Interface edits in a minibinder for an LprI-like protein

The starting design is a 64-residue minibinder that rests its second and third helices, and the loop between them, against a largely helical target, a lysozyme inhibitor LprI-like N-terminal domain-containing protein from Catenovulum. All structures and binding effects described here are computed, not measured.

Target sequence: MKSISSFNYATVLLMFCYLVPSSALAESAKNKAKRLIAECENSTANHTAYAICLDETEKQINRELNAWILDAEDKLRAQVNKSGNESMLSEFKRANAHYDKFIESQCRSVFFQNLSSSEAASKFRACKITKTLQRIEQLKEESE

Starting design: MLEKMTEEQKQKLAKIMAKAAMKKEGGNKQKAALYIFDYLTGEFGEESAVVIDFIEKVVKEIMK

Predicted starting complex, target first:
């Protein structure tokens, strides 16, 4: 019995090694943001093109955020239908509104911290990308 | 509209807006800069690259 347990434990460890390819080690939101920002930097020849690339990246990430919010709302709506507790959904919506304001404020702080450089606007956009990906990561974890 | 303006036109407008914001906020640079951020993001409805780059120009004029 114990030797069979030890064998099964060793087999599970080997399975984890095979089942954890680079893509299964889900890229953290912070590292994904760094990669996407670097892709804009490396693929563009000037400041204006870089700014447009970051703006389009942020728009795509915002569409993903909205999709995850809607998925969570649909699940909560089903629970409201069973329980009659409207606060499950309404407080989730209110929390998302507060989170949007929090991200805006955090990234405005980054903007003002970088005013002495030529990078304040770019740092603001990069901050929005990073913080929005982090919120998506949280929503994914909550919906698993 | 901002996307159709030259950099020289944007800089001239930024100086005008900075002066107006300072007058509105009684010479308080921090309040004027925050006013500009709120006004321009509200007026254009989103924080596009063009809008944020222009906000930077106006705020830099305020902080001079």
């Amino acid at each position: 019995m114990k030797s069979i347990s030890s064998f099964n434990y060793a087999t599970v460890l080997l399975m984890f090694c095979y089942l954890v390819p680079s893509s299964a080690l889900a890229e953290s939101a912070k590292n994904k943001a760094k990669r996407l920002i670097a892709e804009c930097e490396n693929s563009t020849a000037n400041h204006t093109a870089y700014a447009i690339c970051l703006d389009e990246t942020e728009k795509q990430i915002n569409r993903e955020l909205n999709a995850w919010i809607l998925d969570a709302e649909d699940k909560l709506r089903a629970q409201v239908n069973k329980s009659g507790n409207e606060s499950m959904l309404s407080e989730f919506k209110r929390a998302n509104a507060h989170y949007d304001k929090f991200i805006e404020s955090q990234c405005r702080s980054v903007f003002f911290q970088n005013l002495s450089s030529s990078e304040a606007a770019s740092k603001f956009r990069a901050c929005k990308i990073t913080k929005t990906l982090q919120r998506i990561e949280q929503l994914k974890e909550e919906s698993e | 509209m901002l996307e159709k303006m030259t950099e020289e036109q944007k800089q001239k407008l930024a100086k005008i807006m900075a002066k107006a914001a300072m007058k509105k906020e009684g010479g308080n640079k921090q309040k004027a800069a925050l006013y500009i951020f709120d006004y321009l993001t509200g007026e254009f409805g989103e924080e596009s690259a063009v809008v944020i780059d222009f906000i930077e120009k106006v705020v830099k004029e305020i902080m001079k």

The binder's nonpolar side chains lie against the target's Phe111, Phe112, Leu115 and Phe124, while its acidic groups pair with the target's Arg108 and Arg125.

The first variant, D38F/A49E, replaces the binder's Asp38, which forms a salt bridge with target Arg108, and Ala49, which rests against target Ala51 and Asp55. Once these edits are made, the predicted interaction is undermined. No reliable placement emerges. Losing the bridge or bringing an acid close to Asp55 could each be responsible.

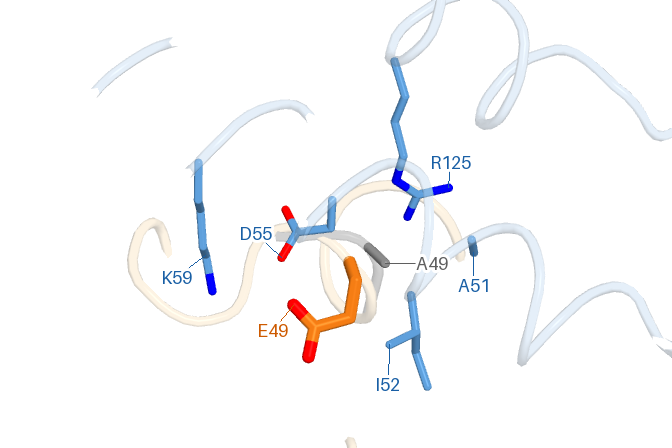
A49E near target Ala51, Ile52, Asp55, Lys59 and Arg125, with the old side chain gray, the new one orange and the target blue. Dashes in these pictures mark polar contacts in a single prediction; the text goes by what most predictions agree on, which may be fewer bonds.

Consider I55F, in the third helix, where isoleucine grazes target Phe111. Relative to the starting design, predicted affinity is lowered. The binding position becomes uncertain, perhaps because a rigid ring is too bulky here.

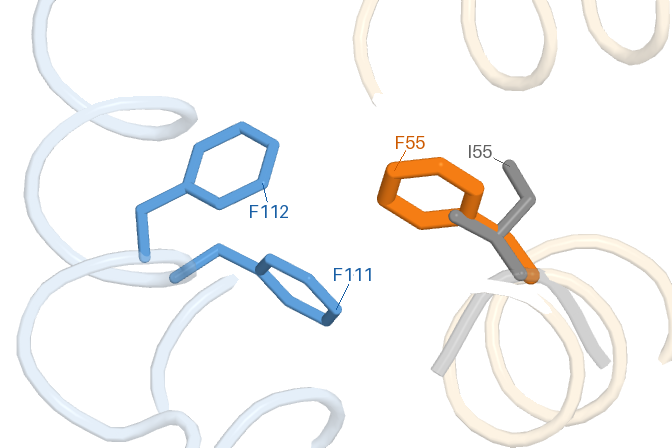
I55F beside target Phe111 and Phe112.

F37V shrinks a second-helix ring that lies against target Arg108, Phe111, Phe112 and Phe124. Carrying it, the binder is predicted to be impaired in binding. It finds no dependable orientation, plausibly because valine cannot span this aromatic patch.

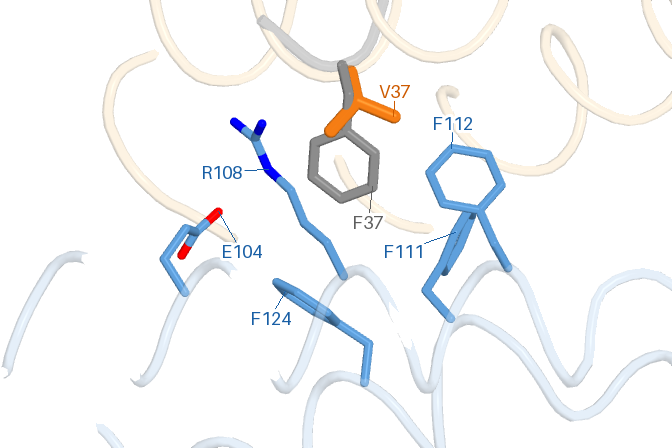
F37V among target Glu104, Arg108, Phe111, Phe112 and Phe124.

F37A/D53T removes the same ring along with Asp53, the salt-bridge partner of target Arg125. With these edits, the binder is expected to bind less tightly. Its placement is again unresolved. This fits a need for bulk at position 37, although the lost charge may contribute.

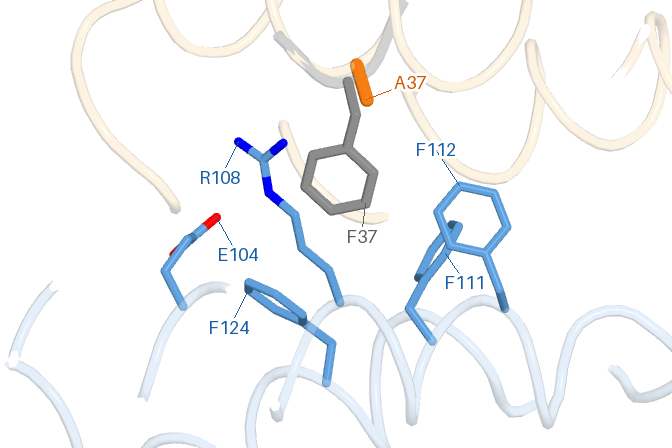
F37A, laid onto the earlier design's pose, with target Glu104, Arg108, Phe111, Phe112 and Phe124.

V59I enlarges a third-helix valine that contacts target Phe111 and Leu115. The variant is predicted to preserve affinity. Isoleucine also reaches target Phe112 and the binder's Ile55 settles against Phe111, but its Ala33 leaves Phe112, so the changes may cancel. The starting design is retained.

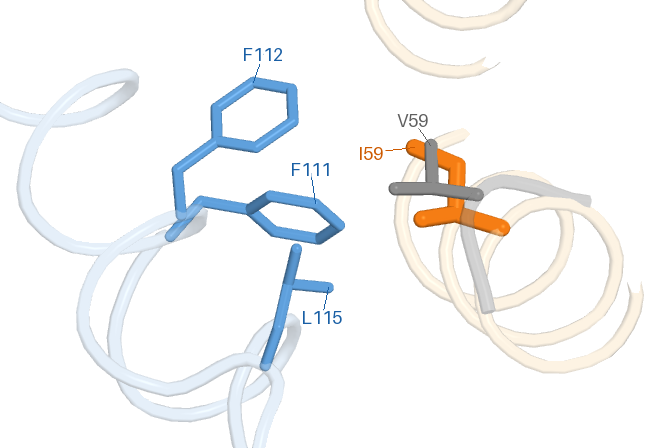
V59I with target Phe111, Phe112 and Leu115.

T41E/E47N alters Thr41, which hydrogen-bonds to target Arg108, and the loop's Glu47, which skims target Asp55. For this pair, the computed verdict is favorable, and it becomes the best design so far. Glu41 forms a salt bridge with Arg108, despite lying near the target's acidic Glu104, while Asn47 still skims Asp55. Either the new bridge or the removal of a charge near Asp55 might explain the gain.

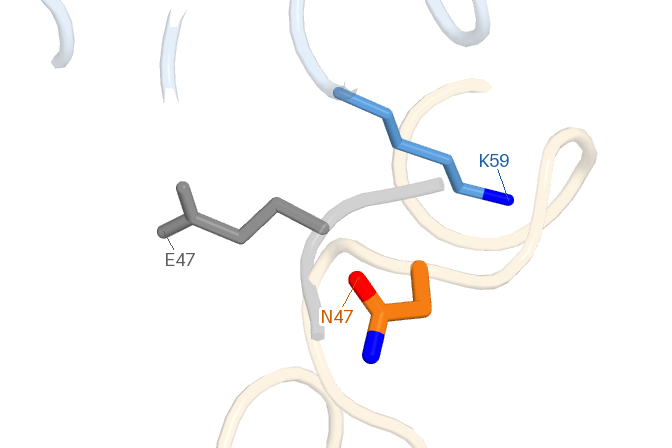
E47N with target Lys59, the old binder laid onto the new pose.

G42K/I52F changes Gly42, which has no lasting target contact, and the binder's Ile52, which lies against target Ala121 and Phe124. Once both are made, the modelled interaction is strengthened, and they are carried forward. Phe52 additionally reaches target Arg125, and the binder's Glu41 gains a salt bridge with target Lys128. Lys42 makes no stable contact but may steady the helix better than glycine, so neither edit can take sole credit.

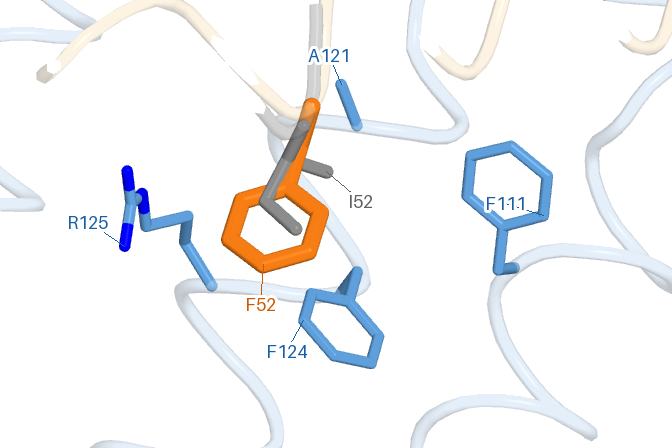
I52F among target Phe111, Ala121, Phe124 and Arg125.

Consider V50L, where the loop valine only brushes target Thr48 and Ala51. Predicted affinity is raised over the best design so far, and the edit is kept. Leucine rests against Thr48, and the binder's Asp53 and Ile55 meet target Ala121 and Phe111 respectively, although the Lys128 bridge disappears. The longer side chain probably seats the loop and adjoining helix more snugly.

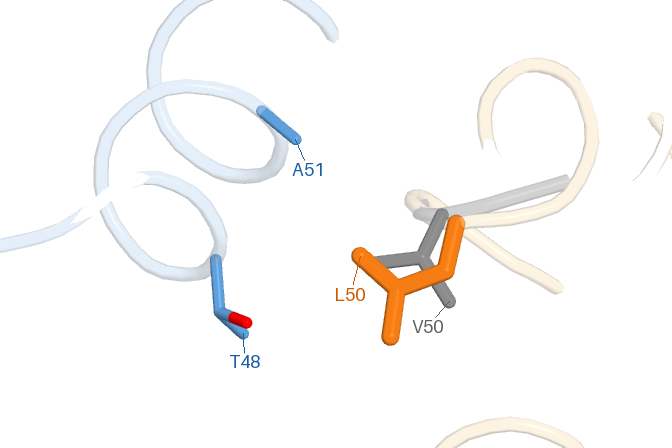
V50L beside target Thr48 and Ala51.

F52I restores isoleucine where the ring contacts target Ala121, Phe124 and Arg125. Carrying it, the binder is essentially unchanged in predicted binding. Isoleucine keeps all three partners and adds target Phe111, which the binder's Ile55 relinquishes, while its Asp53 bridges to Arg125. An aromatic ring appears dispensable, though Phe52 stays in the best design so far.

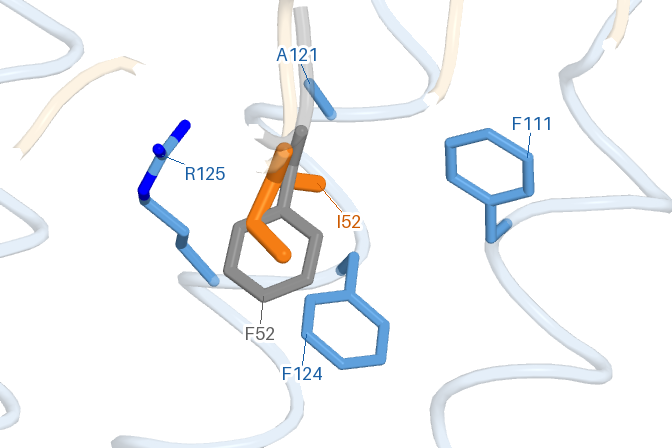
F52I with target Phe111, Ala121, Phe124 and Arg125.

F52I/M63V repeats that replacement and shortens Met63, which grazes target Leu115. With both, the binder is expected to bind about as tightly as the best design so far. Isoleucine again takes over Phe111 from the binder's Ile55, and Val63 remains marginal to the interface. Neither edit is adopted.

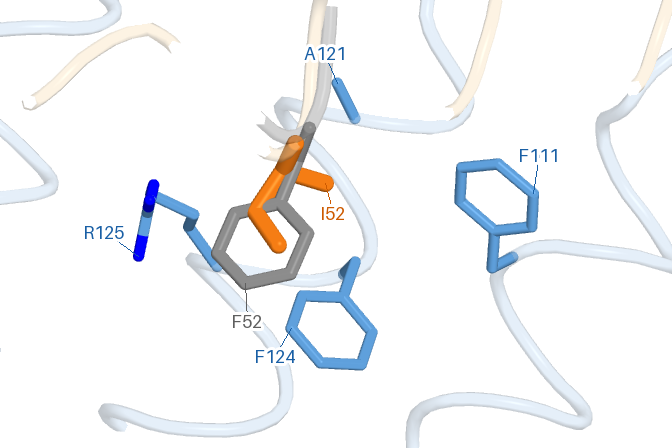
F52I amid target Phe111, Ala121, Phe124 and Arg125.

L40I changes a second-helix leucine with no persistent target contact. The variant is predicted to lower affinity sharply. Isoleucine makes no such contact either, but the backbone hydrogen bond to target Arg125 shifts from the binder's Ala49 to its Glu46, and Leu50 and Asp53 lose their packing against the target. Branching close to the backbone may disturb the binder's own core and displace the loop.

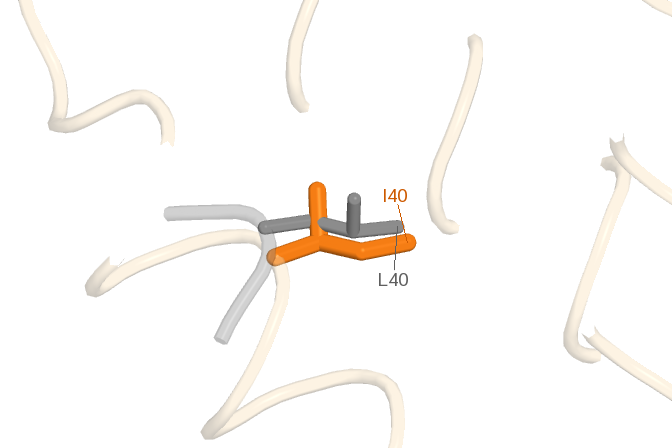
L40I, with no target residue near enough to be drawn.

Looking at M63V alone, which trims the methionine at the edge of target Leu115, the computed verdict is neutral. Valine holds no consistent contact, suggesting that this position contributes little, and Met63 stays.

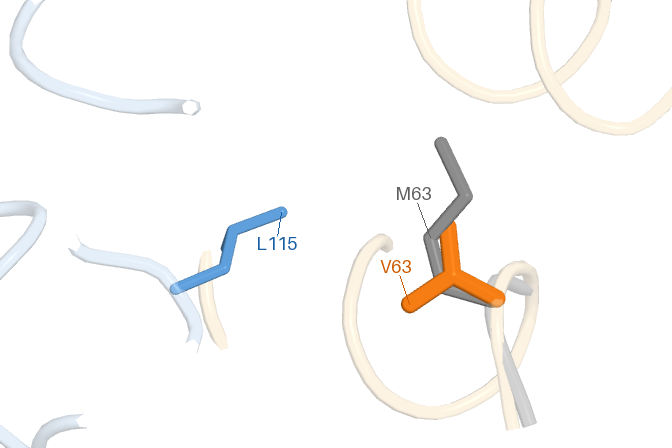
M63V near target Leu115.

Q11R/F52I changes Gln11, a first-helix residue without regular target contact, and the ring lying against target Ala121, Phe124 and Arg125. Once these edits are made, the predicted interaction is severely undermined. Isoleucine touches target Phe111, Ala121 and Phe124 but misses Arg125, and the binder's Asp53 and Ile55 lose their packing. Since F52I alone is tolerated, Q11R or the combination is implicated, but Arg11 has no steady contact that explains why.

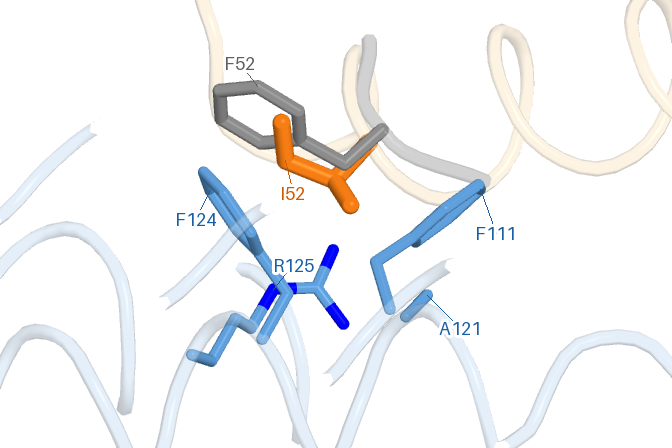
F52I alongside target Phe111, Ala121, Phe124 and Arg125.

Consider F52N, which puts a small amide in place of that same ring. Predicted affinity falls far below that of the best design so far. Asparagine retains only target Phe124. The loop rearranges, with the binder's Ser48 replacing Ala49 in the backbone bond to target Arg125, and Leu50 leaves target Thr48. Position 52 apparently needs a sizeable hydrophobic group.

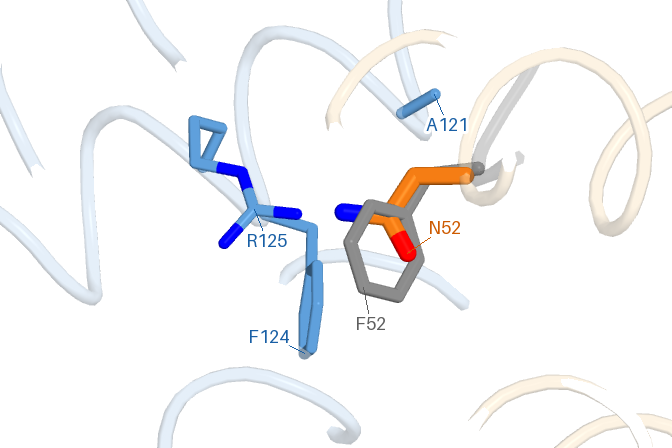
F52N with target Ala121, Phe124 and Arg125.

E43K/F52I reverses the charge of Glu43, which has no sustained target contact, and again exchanges the ring beside target Ala121, Phe124 and Arg125. Carrying both, the binder is about unchanged in predicted binding, and they are set aside. Lys43 finds no steady partner and isoleucine packs much as it does alone, so charge at position 43 seems to matter little.

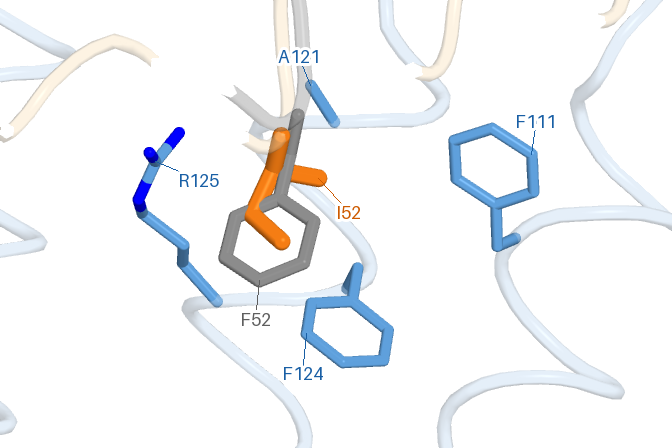
F52I next to target Phe111, Ala121, Phe124 and Arg125.

L50A truncates the loop leucine resting on target Thr48. With it, the binder is expected to bind less tightly. Alanine loses that contact, and the binder's Asp53 and Ile55 give up the packing they gained with V50L. Like valine, alanine is probably too short.

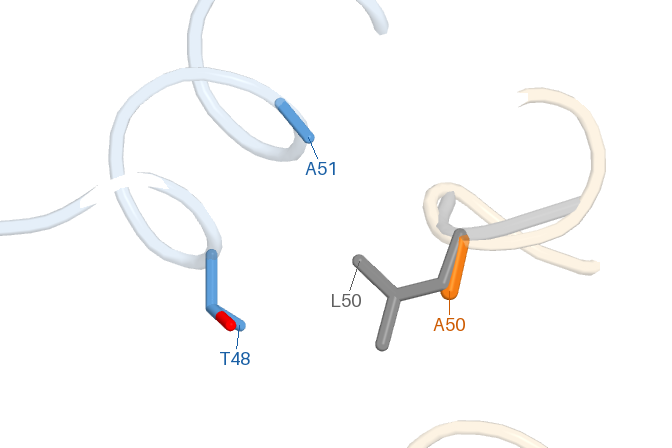
L50A near target Thr48 and Ala51.

The best design overall carries T41E/G42K/E47N/V50L/I52F. It has a confidently modelled interface and is predicted to bind far better than the starting design.

Final design: MLEKMTEEQKQKLAKIMAKAAMKKEGGNKQKAALYIFDYLEKEFGENSALVFDFIEKVVKEIMK

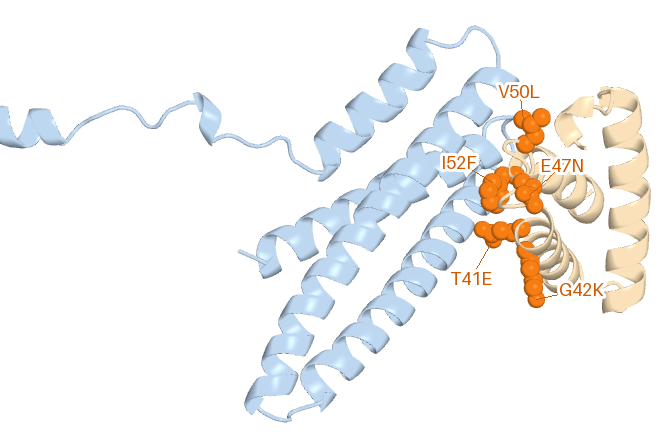
The final complex, with the target pale blue, the binder pale orange and the side chains that differ from the start as orange spheres.

The predictions favor a binder that covers the target's Phe111, Phe112 and Phe124 with a large ring at position 37 and a substantial hydrophobe, phenylalanine or isoleucine, at 52. Isoleucine suits position 55, valine or isoleucine suits 59, and leucine at 50 supplies the reach to target Thr48. Around this core, the preferred design places acids at 38 and 41 against target Arg108, though neither is tested alone. Its Glu56 and Lys60, never varied, hydrogen-bond to the backbone of target Ala121 and Ser117, while positions 43 and 63 appear permissive. The predictions argue against small residues at 37 or 50, asparagine at 52 and phenylalanine at 55. They also disfavor isoleucine at 40 and, less certainly, arginine at 11, even though neither steadily touches the target.